Designing a minibinder against a Rid family hydrolase

The starting design is a helical minibinder of 82 residues, set against a Rid family hydrolase from Alphaproteobacteria.

Target sequence: MTSQLKAIVPAGMEGAGPAYGFAPGRVAGGFLFVAGQIGMDRNGNLGQTVQEQASMALNNLELVLKEAGCTLADVVVLNTFHVGDCTTVNEWFLPLKKDIFPAPYPAWTSMGITSLAIPGVLIEISAIAEMPNMRAG

Starting binder sequence: DFEAAVNEQLARLRAARARGEKITPRMRYEVHKAVAPGDPNEPPELVALRRAYAILASDPSKTIDETIALLEQARAEYRALQ

The two are predicted to dock like this:
Amino acid sequence: MTSQLKAIVPAGMEGAGPAYGFAPGRVAGGFLFVAGQIGMDRNGNLGQTVQEQASMALNNLELVLKEAGCTLADVVVLNTFHVGDCTTVNEWFLPLKKDIFPAPYPAWTSMGITSLAIPGVLIEISAIAEMPNMRAG
Amino acid sequence: DFEAAVNEQLARLRAARARGEKITPRMRYEVHKAVAPGDPNEPPELVALRRAYAILASDPSKTIDETIALLEQARAEYRALQ
Repeated sequence: MTSQLKAIVPAGMEGAGPAYGFAPGRVAGGFLFVAGQIGMDRNGNLGQTVQEQASMALNNLELVLKEAGCTLADVVVLNTFHVGDCTTVNEWFLPLKKDIFPAPYPAWTSMGITSLAIPGVLIEISAIAEMPNMRAG
Repeated sequence: DFEAAVNEQLARLRAARARGEKITPRMRYEVHKAVAPGDPNEPPELVALRRAYAILASDPSKTIDETIALLEQARAEYRALQ
């Protein structure tokens, strides 16, 4: 049944489709595709610093992973988008990323950008994870 | 439960301090997750407390001693709400 290509929607993310026309996660071809996560909590508040927004975005990524039965270790691609000077962000973000994503590490792309779609958002993180059961024969 | 999550992090951090370890980014991330707002149905006073301490817990300049102290303070303020 191809309807298994369903949206992965953790509790508190139900508005992604109706408000913005995207799914927090989509499963297809043995992979989980995680839409960009930002530093916003389930009460709709943005983190007040870029460091807090990064922690919140990573926690939101974990929520999508968990809803799909994945962990951070299943992430094979990581994309991070940082408003402003990416070199200063990496002084604190690189150690954080290295500490929470275990070896052999995701394929990582990072870039500095002018802005993100929602005012006050300073970081956005998207990912692709391998589903634990993709090899079944 | 907020207090149970804070106590778990306090125990982990105190054990790490006893081993002479400095706070790592992973420890800081786990502390932030423990204190940050999650369930929108929690009382507004608790949500406000969580939000204030989430900001403090995410600061990469805080030492392990300072992180333990902020968790002890968060727990004391939580207990005062009860």

All structures and outcomes here come from computation, and none from experiment.

The binder's second helix lies across a helical face of the target. Binder Pro25 and Arg26 sit around target Asp99, while binder Tyr29 reaches among target Ser55, Leu58, Glu62 and Ile100. Binder His32 meets target Glu52 and Ser55, and binder Lys33 forms a salt bridge with target Glu62. The following loop touches target Arg42, and the third helix runs past target Asn45, Gln48 and Glu52. Each trial makes replacements in the incumbent, the best design so far.

In trial 1, applying R51A+P60F sends predicted binding sharply down. Binder Arg51, in the third helix, rests against target Asn45, and binder Pro60, in a loop, against target Gln51. The variant has no reliable placement, and either replacement could be responsible.

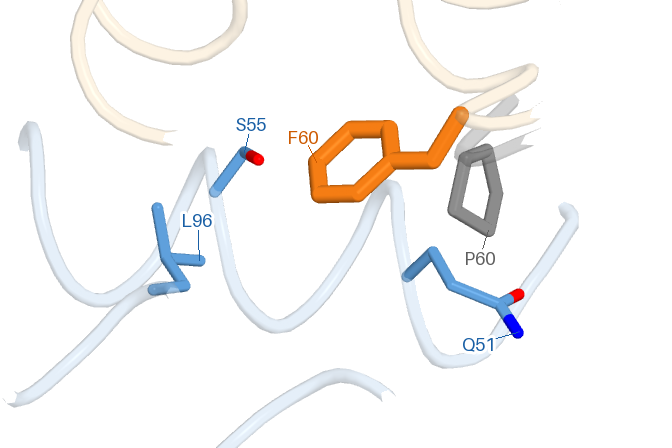
P60F near target Gln51, Ser55 and Leu96, with the old side chain gray, the new one orange and target residues blue. These views use one predicted model apiece and draw its polar contacts as dashes; only those that persist from model to model count as bonds in the text.

When it comes to A54F in trial 2, modelled binding gets much worse. Binder Ala54, in the third helix, only grazes target Glu52. With phenylalanine no dependable pose emerges, perhaps because the ring is hard to accommodate in this design.

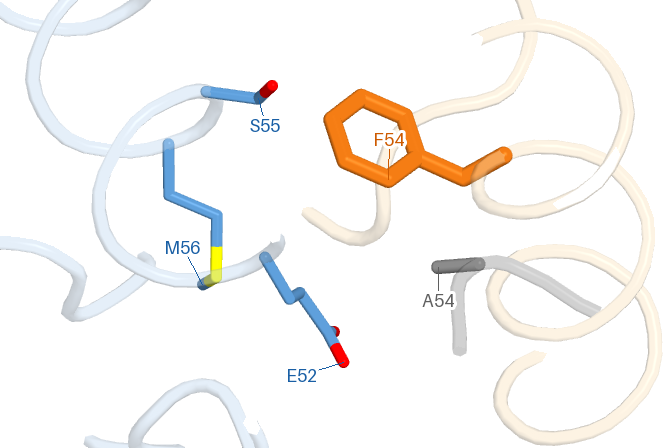
A54F near target Glu52, Ser55 and Met56.

In silico, trial 3's I55R should raise affinity. The arginine, in the third helix, lies against target Gln48 as isoleucine does, and binder His32 gains a hydrogen bond to target Glu52. A long polar side chain plausibly suits these polar surroundings better than a branched hydrocarbon. I55R joins the incumbent.

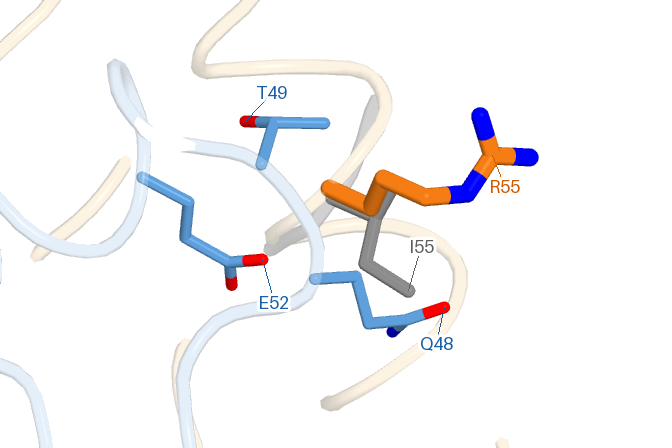
I55R near target Gln48, Thr49 and Glu52.

In trial 4, P37S+D39Y appears to impair predicted binding. Binder Pro37 skims target Asp41 and Asn43, whereas serine keeps no steady contact. Binder Tyr39 merely brushes target Asn43, as the aspartate does. Losing proline's rigidity may loosen this loop, though the two effects cannot be separated.

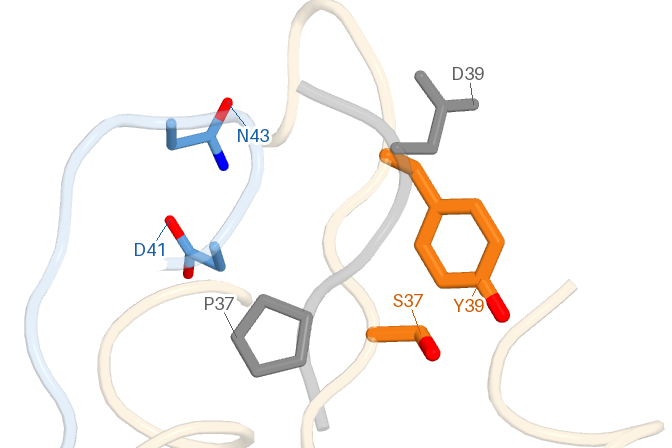
P37S+D39Y near target Asp41 and Asn43.

The short version for trial 5, P25G+R55Y: a large predicted loss of binding. Binder Pro25 nestles against target Pro95, Leu96 and Asp99, but glycine offers only a backbone hydrogen bond to Asp99. Binder Thr24 and Arg26 lose hydrogen bonds to that aspartate, and binder Tyr29 loses packing against target Glu62. Binder Tyr55 touches target Thr49 as well as Gln48, which apparently cannot compensate.

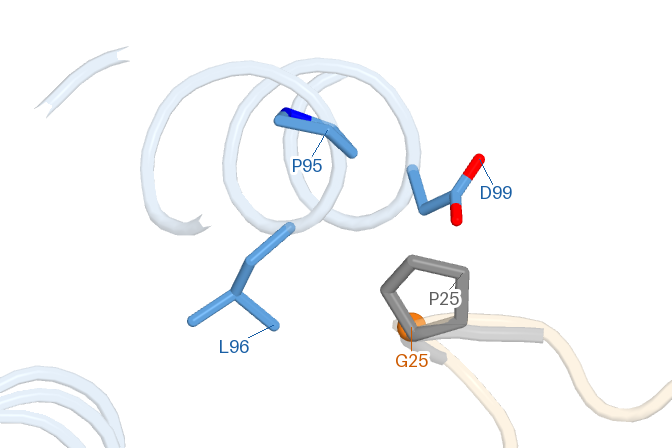
P25G near target Pro95, Leu96 and Asp99.

If Y29W+S58L is applied, as in trial 6, computed binding falls steeply. Binder Tyr29 hydrogen bonds to target Glu62 and the backbone of target Leu58 and Asn59. Tryptophan reaches target Leu72 but trades those bonds for one to the target's Ser55 backbone. Binder Leu58 adds target Ser55 to the serine's contact with Glu52. Binder His32 switches its hydrogen bond to target Ser55, binder Arg55 gains one to target Gln48, and binder Pro60 leaves target Gln51. The added bulk may be a poor exchange for tyrosine's hydroxyl.

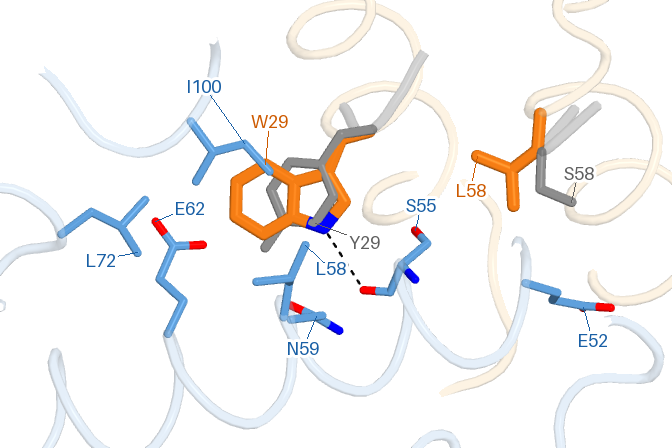
Y29W+S58L near target Glu52, Ser55, Leu58, Asn59, Glu62 and Leu72.

With P37E in trial 7, predicted binding gets far worse. Binder Pro37 has only faint contact with target Asp41 and Asn43, yet the variant finds no convincing pose. A freer loop, or repulsion from target Asp41, could be the reason.

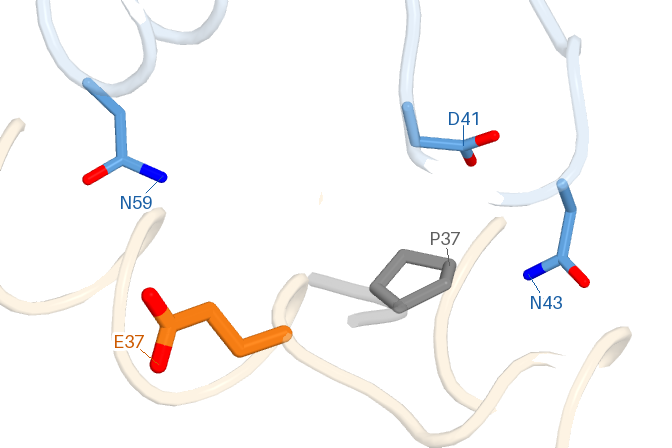
P37E, laid onto the earlier design's pose, near target Asp41, Asn43 and Asn59.

In silico, A54F in trial 8 should lower affinity greatly. The binder now carries Arg55 next door, but exchanging alanine's light touch on target Glu52 for a ring again leaves the placement uncertain.

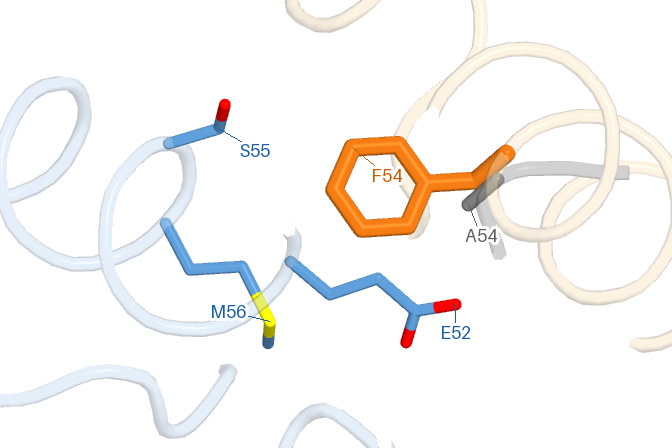
A54F near target Glu52, Ser55 and Met56.

Trial 9's G38E appears to impair modelled binding severely. Binder Gly38 makes a backbone hydrogen bond to target Arg42. Glutamate might seem a natural partner for arginine, but no trustworthy pose results. Glycine permits backbone angles that other residues resist, and this loop may need them.

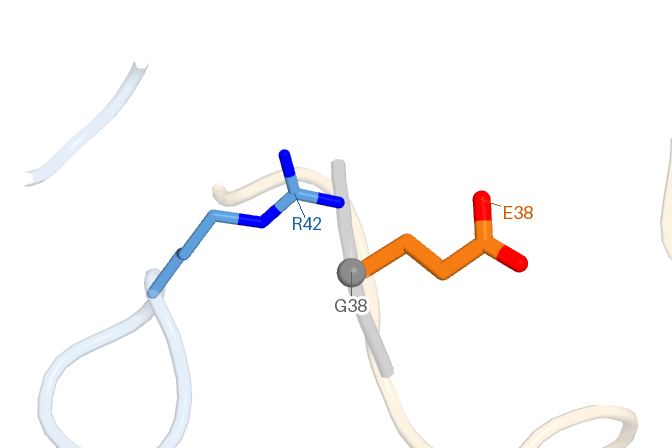
G38E near target Arg42.

The short version for K33I+R55L, trial 10: much weaker predicted binding. Binder Lys33 lies against target Asn59 and pairs with target Glu62, while binder Arg55 meets target Gln48. The variant cannot be placed reliably. Both replacements offer hydrocarbon to polar partners, and isoleucine cannot form the salt bridge.

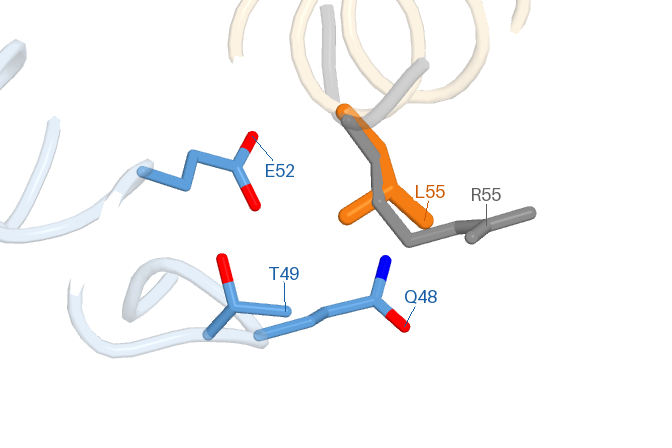
R55L near target Gln48, Thr49 and Glu52.

Apply R51G, as trial 11 does, and expected binding drops a long way. Binder Arg51 leans on target Asn45 and hydrogen bonds through its backbone to target Gln48, whereas glycine just grazes target Glu52. Binder His32 loses its hold on that glutamate, although binder Lys33 gains packing against target Glu62. The arginine's reach seems to secure this edge of the interface.

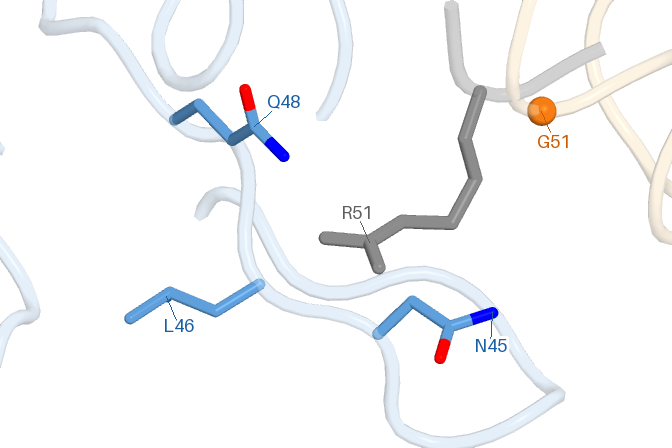
R51G near target Asn45, Leu46 and Gln48.

As for P25K+Y29D in trial 12, computed binding gets far worse, and no credible pose remains. Binder Pro25 and Tyr29 cover the nonpolar patch that includes target Leu58, Pro95, Leu96 and Ile100. Charged side chains probably suit it badly, and aspartate may also repel target Glu62.

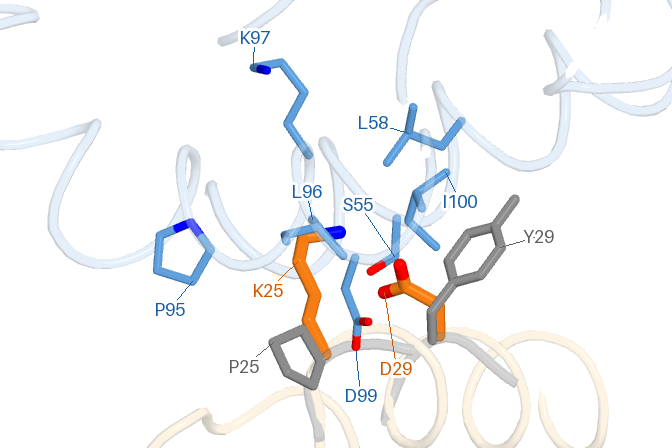
P25K+Y29D, laid onto the earlier design's pose, near target Leu58, Pro95, Leu96, Asp99 and Ile100.

In silico, trial 13's A36M+A57M should raise affinity. Neither alanine touches the target steadily. Binder Met36, in the loop, now reaches target Met56, while binder Met57, in the third helix, still makes no lasting contact. Binder Thr24 loses its hydrogen bond to target Asp99. The meeting of two flexible, nonpolar methionines is a plausible source of the gain, though it is not isolated. Both replacements enter the incumbent.

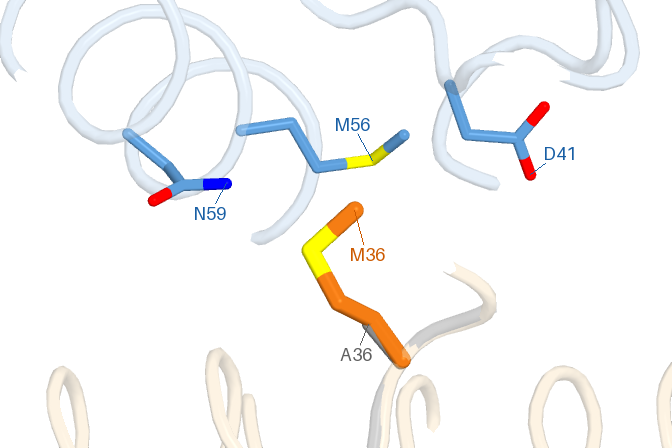
A36M near target Asp41, Met56 and Asn59.

In trial 14, R51A appears to impair predicted binding heavily. Binder Arg51 contacts target Asn45 and hydrogen bonds to target Gln48 and the Leu46 backbone. Alanine only skims target Glu52. New contacts, binder Tyr29 with target Asn59 and binder His32 with target Ser55, do not make up the loss. Since alanine favors helices, the missing side chain explains both this result and R51G better than glycine's flexibility does.

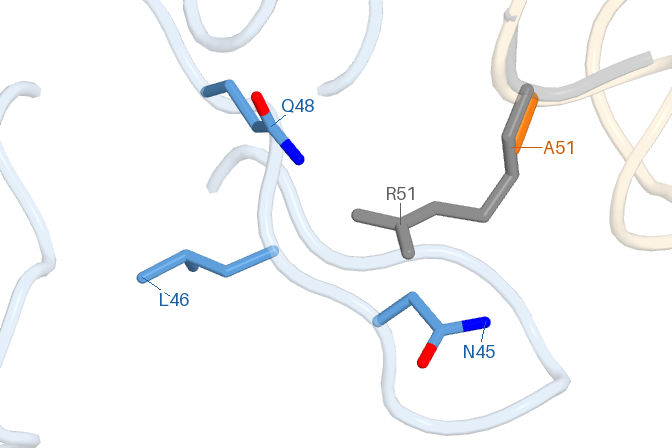
R51A near target Asn45, Leu46 and Gln48.

The short version for trial 15, P25L+Y29H: far poorer modelled binding, with no settled pose. Leucine keeps binder position 25 nonpolar but changes its shape against target Pro95 and Leu96. Histidine keeps a ring at binder position 29 but may be too short for tyrosine's hydrogen bond to target Glu62. Either could be the cause.

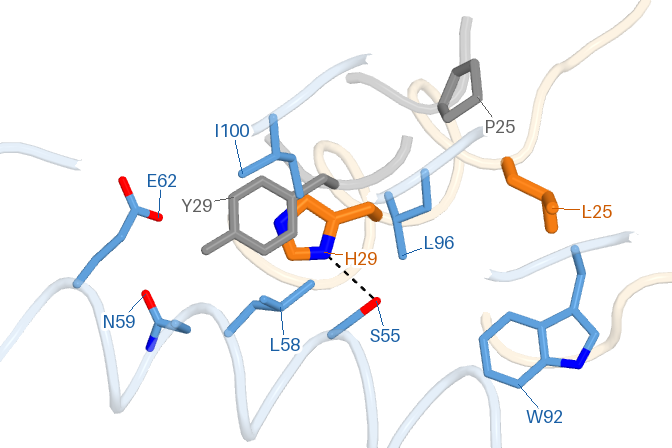
P25L+Y29H near target Leu58, Asn59, Glu62, Leu96 and Ile100.

If Y29L+R55N is applied in trial 16, predicted binding goes far down, and the binder takes a different pose. Binder Leu29 touches target Leu58, Asn59, Leu96 and Ile100 without any of tyrosine's hydrogen bonds. Binder Asn55 leaves target Gln48 and brushes target Pro95. Nonpolar contact alone may not fix the orientation.

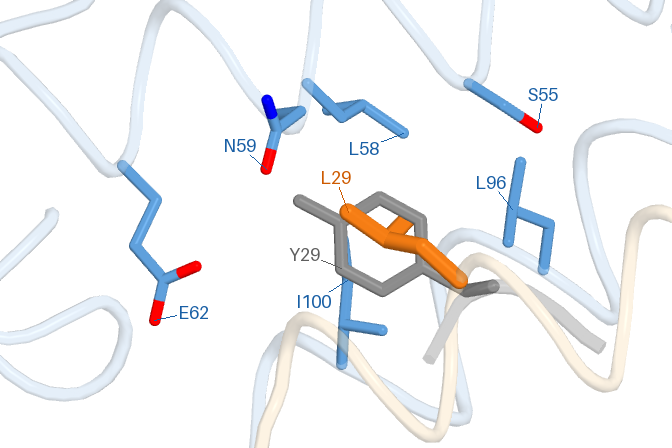
Y29L near target Leu58, Asn59, Glu62, Leu96 and Ile100.

When it comes to A54F+A74L in trial 17, computed binding gets better. Where alanine grazes target Glu52, binder Phe54 settles against target Glu52, Ser55 and Met56. Binder His32 gives up target Glu52 and Met56 and hydrogen bonds to target Ser55, while binder Met36 spreads onto target Ser55 and Asn59. Binder position 74, in the fourth helix, makes no steady target contact before or after. A54F alone fares badly in trials 2 and 8, so the ring may need the added methionines, Leu74, or both. The pair is carried forward.

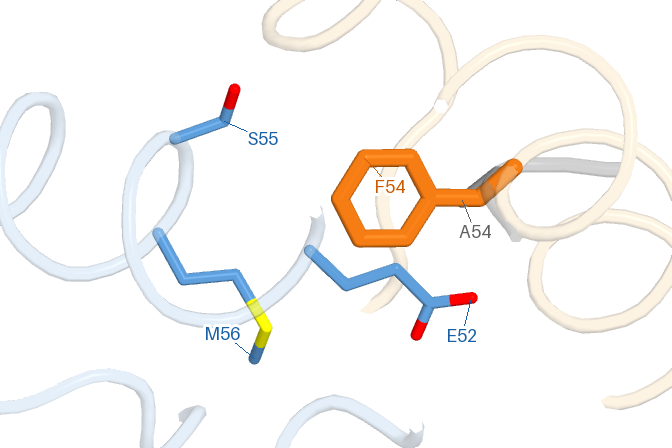
A54F near target Glu52, Ser55 and Met56.

In silico, Y29G+P37R in trial 18 should cut affinity sharply, and the variant has no dependable pose. Glycine removes binder Tyr29's ring and hydroxyl, which probably outweighs any attraction between binder Arg37 and target Asp41, a residue the proline hardly reaches.

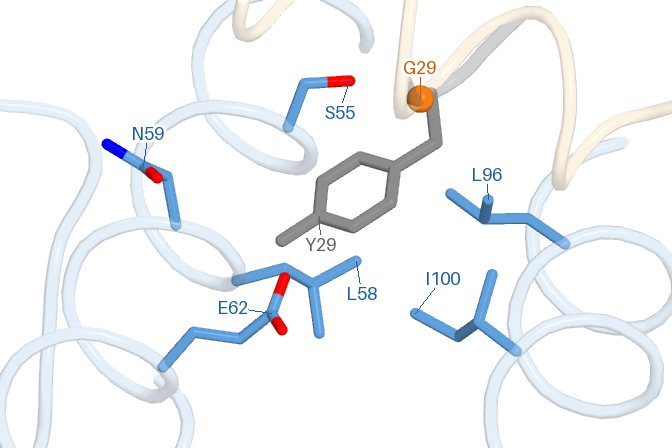
Y29G, laid onto the earlier design's pose, near target Leu58, Asn59, Glu62 and Ile100.

The best design overall comes from trial 17 and carries A36M+A54F+I55R+A57M+A74L. It is predicted to bind far better than the starting design, and its interface is modelled with confidence.

Final binder sequence: DFEAAVNEQLARLRAARARGEKITPRMRYEVHKAVMPGDPNEPPELVALRRAYFRLMSDPSKTIDETIALLEQLRAEYRALQ

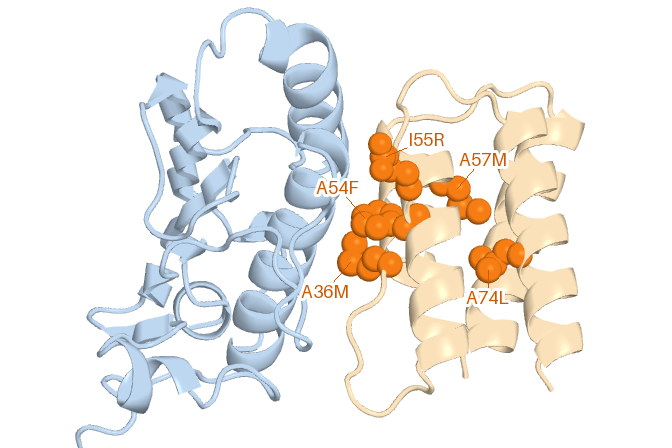
The whole final complex, with the target pale blue, the binder pale orange and side chains that differ from the start as orange spheres.

The predictions favor a binder anchored by its second helix. Tyrosine at binder position 29 offers a ring to target Leu58, Leu96 and Ile100 and a hydroxyl to target Glu62. Binder Pro25 and Arg26 hold the region around target Asp99, and binder Lys33 supplies a positive partner for target Glu62. Every variant replacing binder Pro25, Tyr29 or Lys33 fares much worse, though always with a second replacement present.

Around target Ser55 and Met56, the predictions favor nonpolar bulk from binder Met36 and Phe54, beside a hydrogen bond from binder His32. The phenylalanine is supported only in the company of the other retained replacements. Near target Asn45 and Gln48, they favor long polar side chains, with arginine at binder positions 51 and 55. They argue against shortening binder Arg51, and against placing glutamate at binder position 37 or 38, where proline and glycine seem to shape the loop.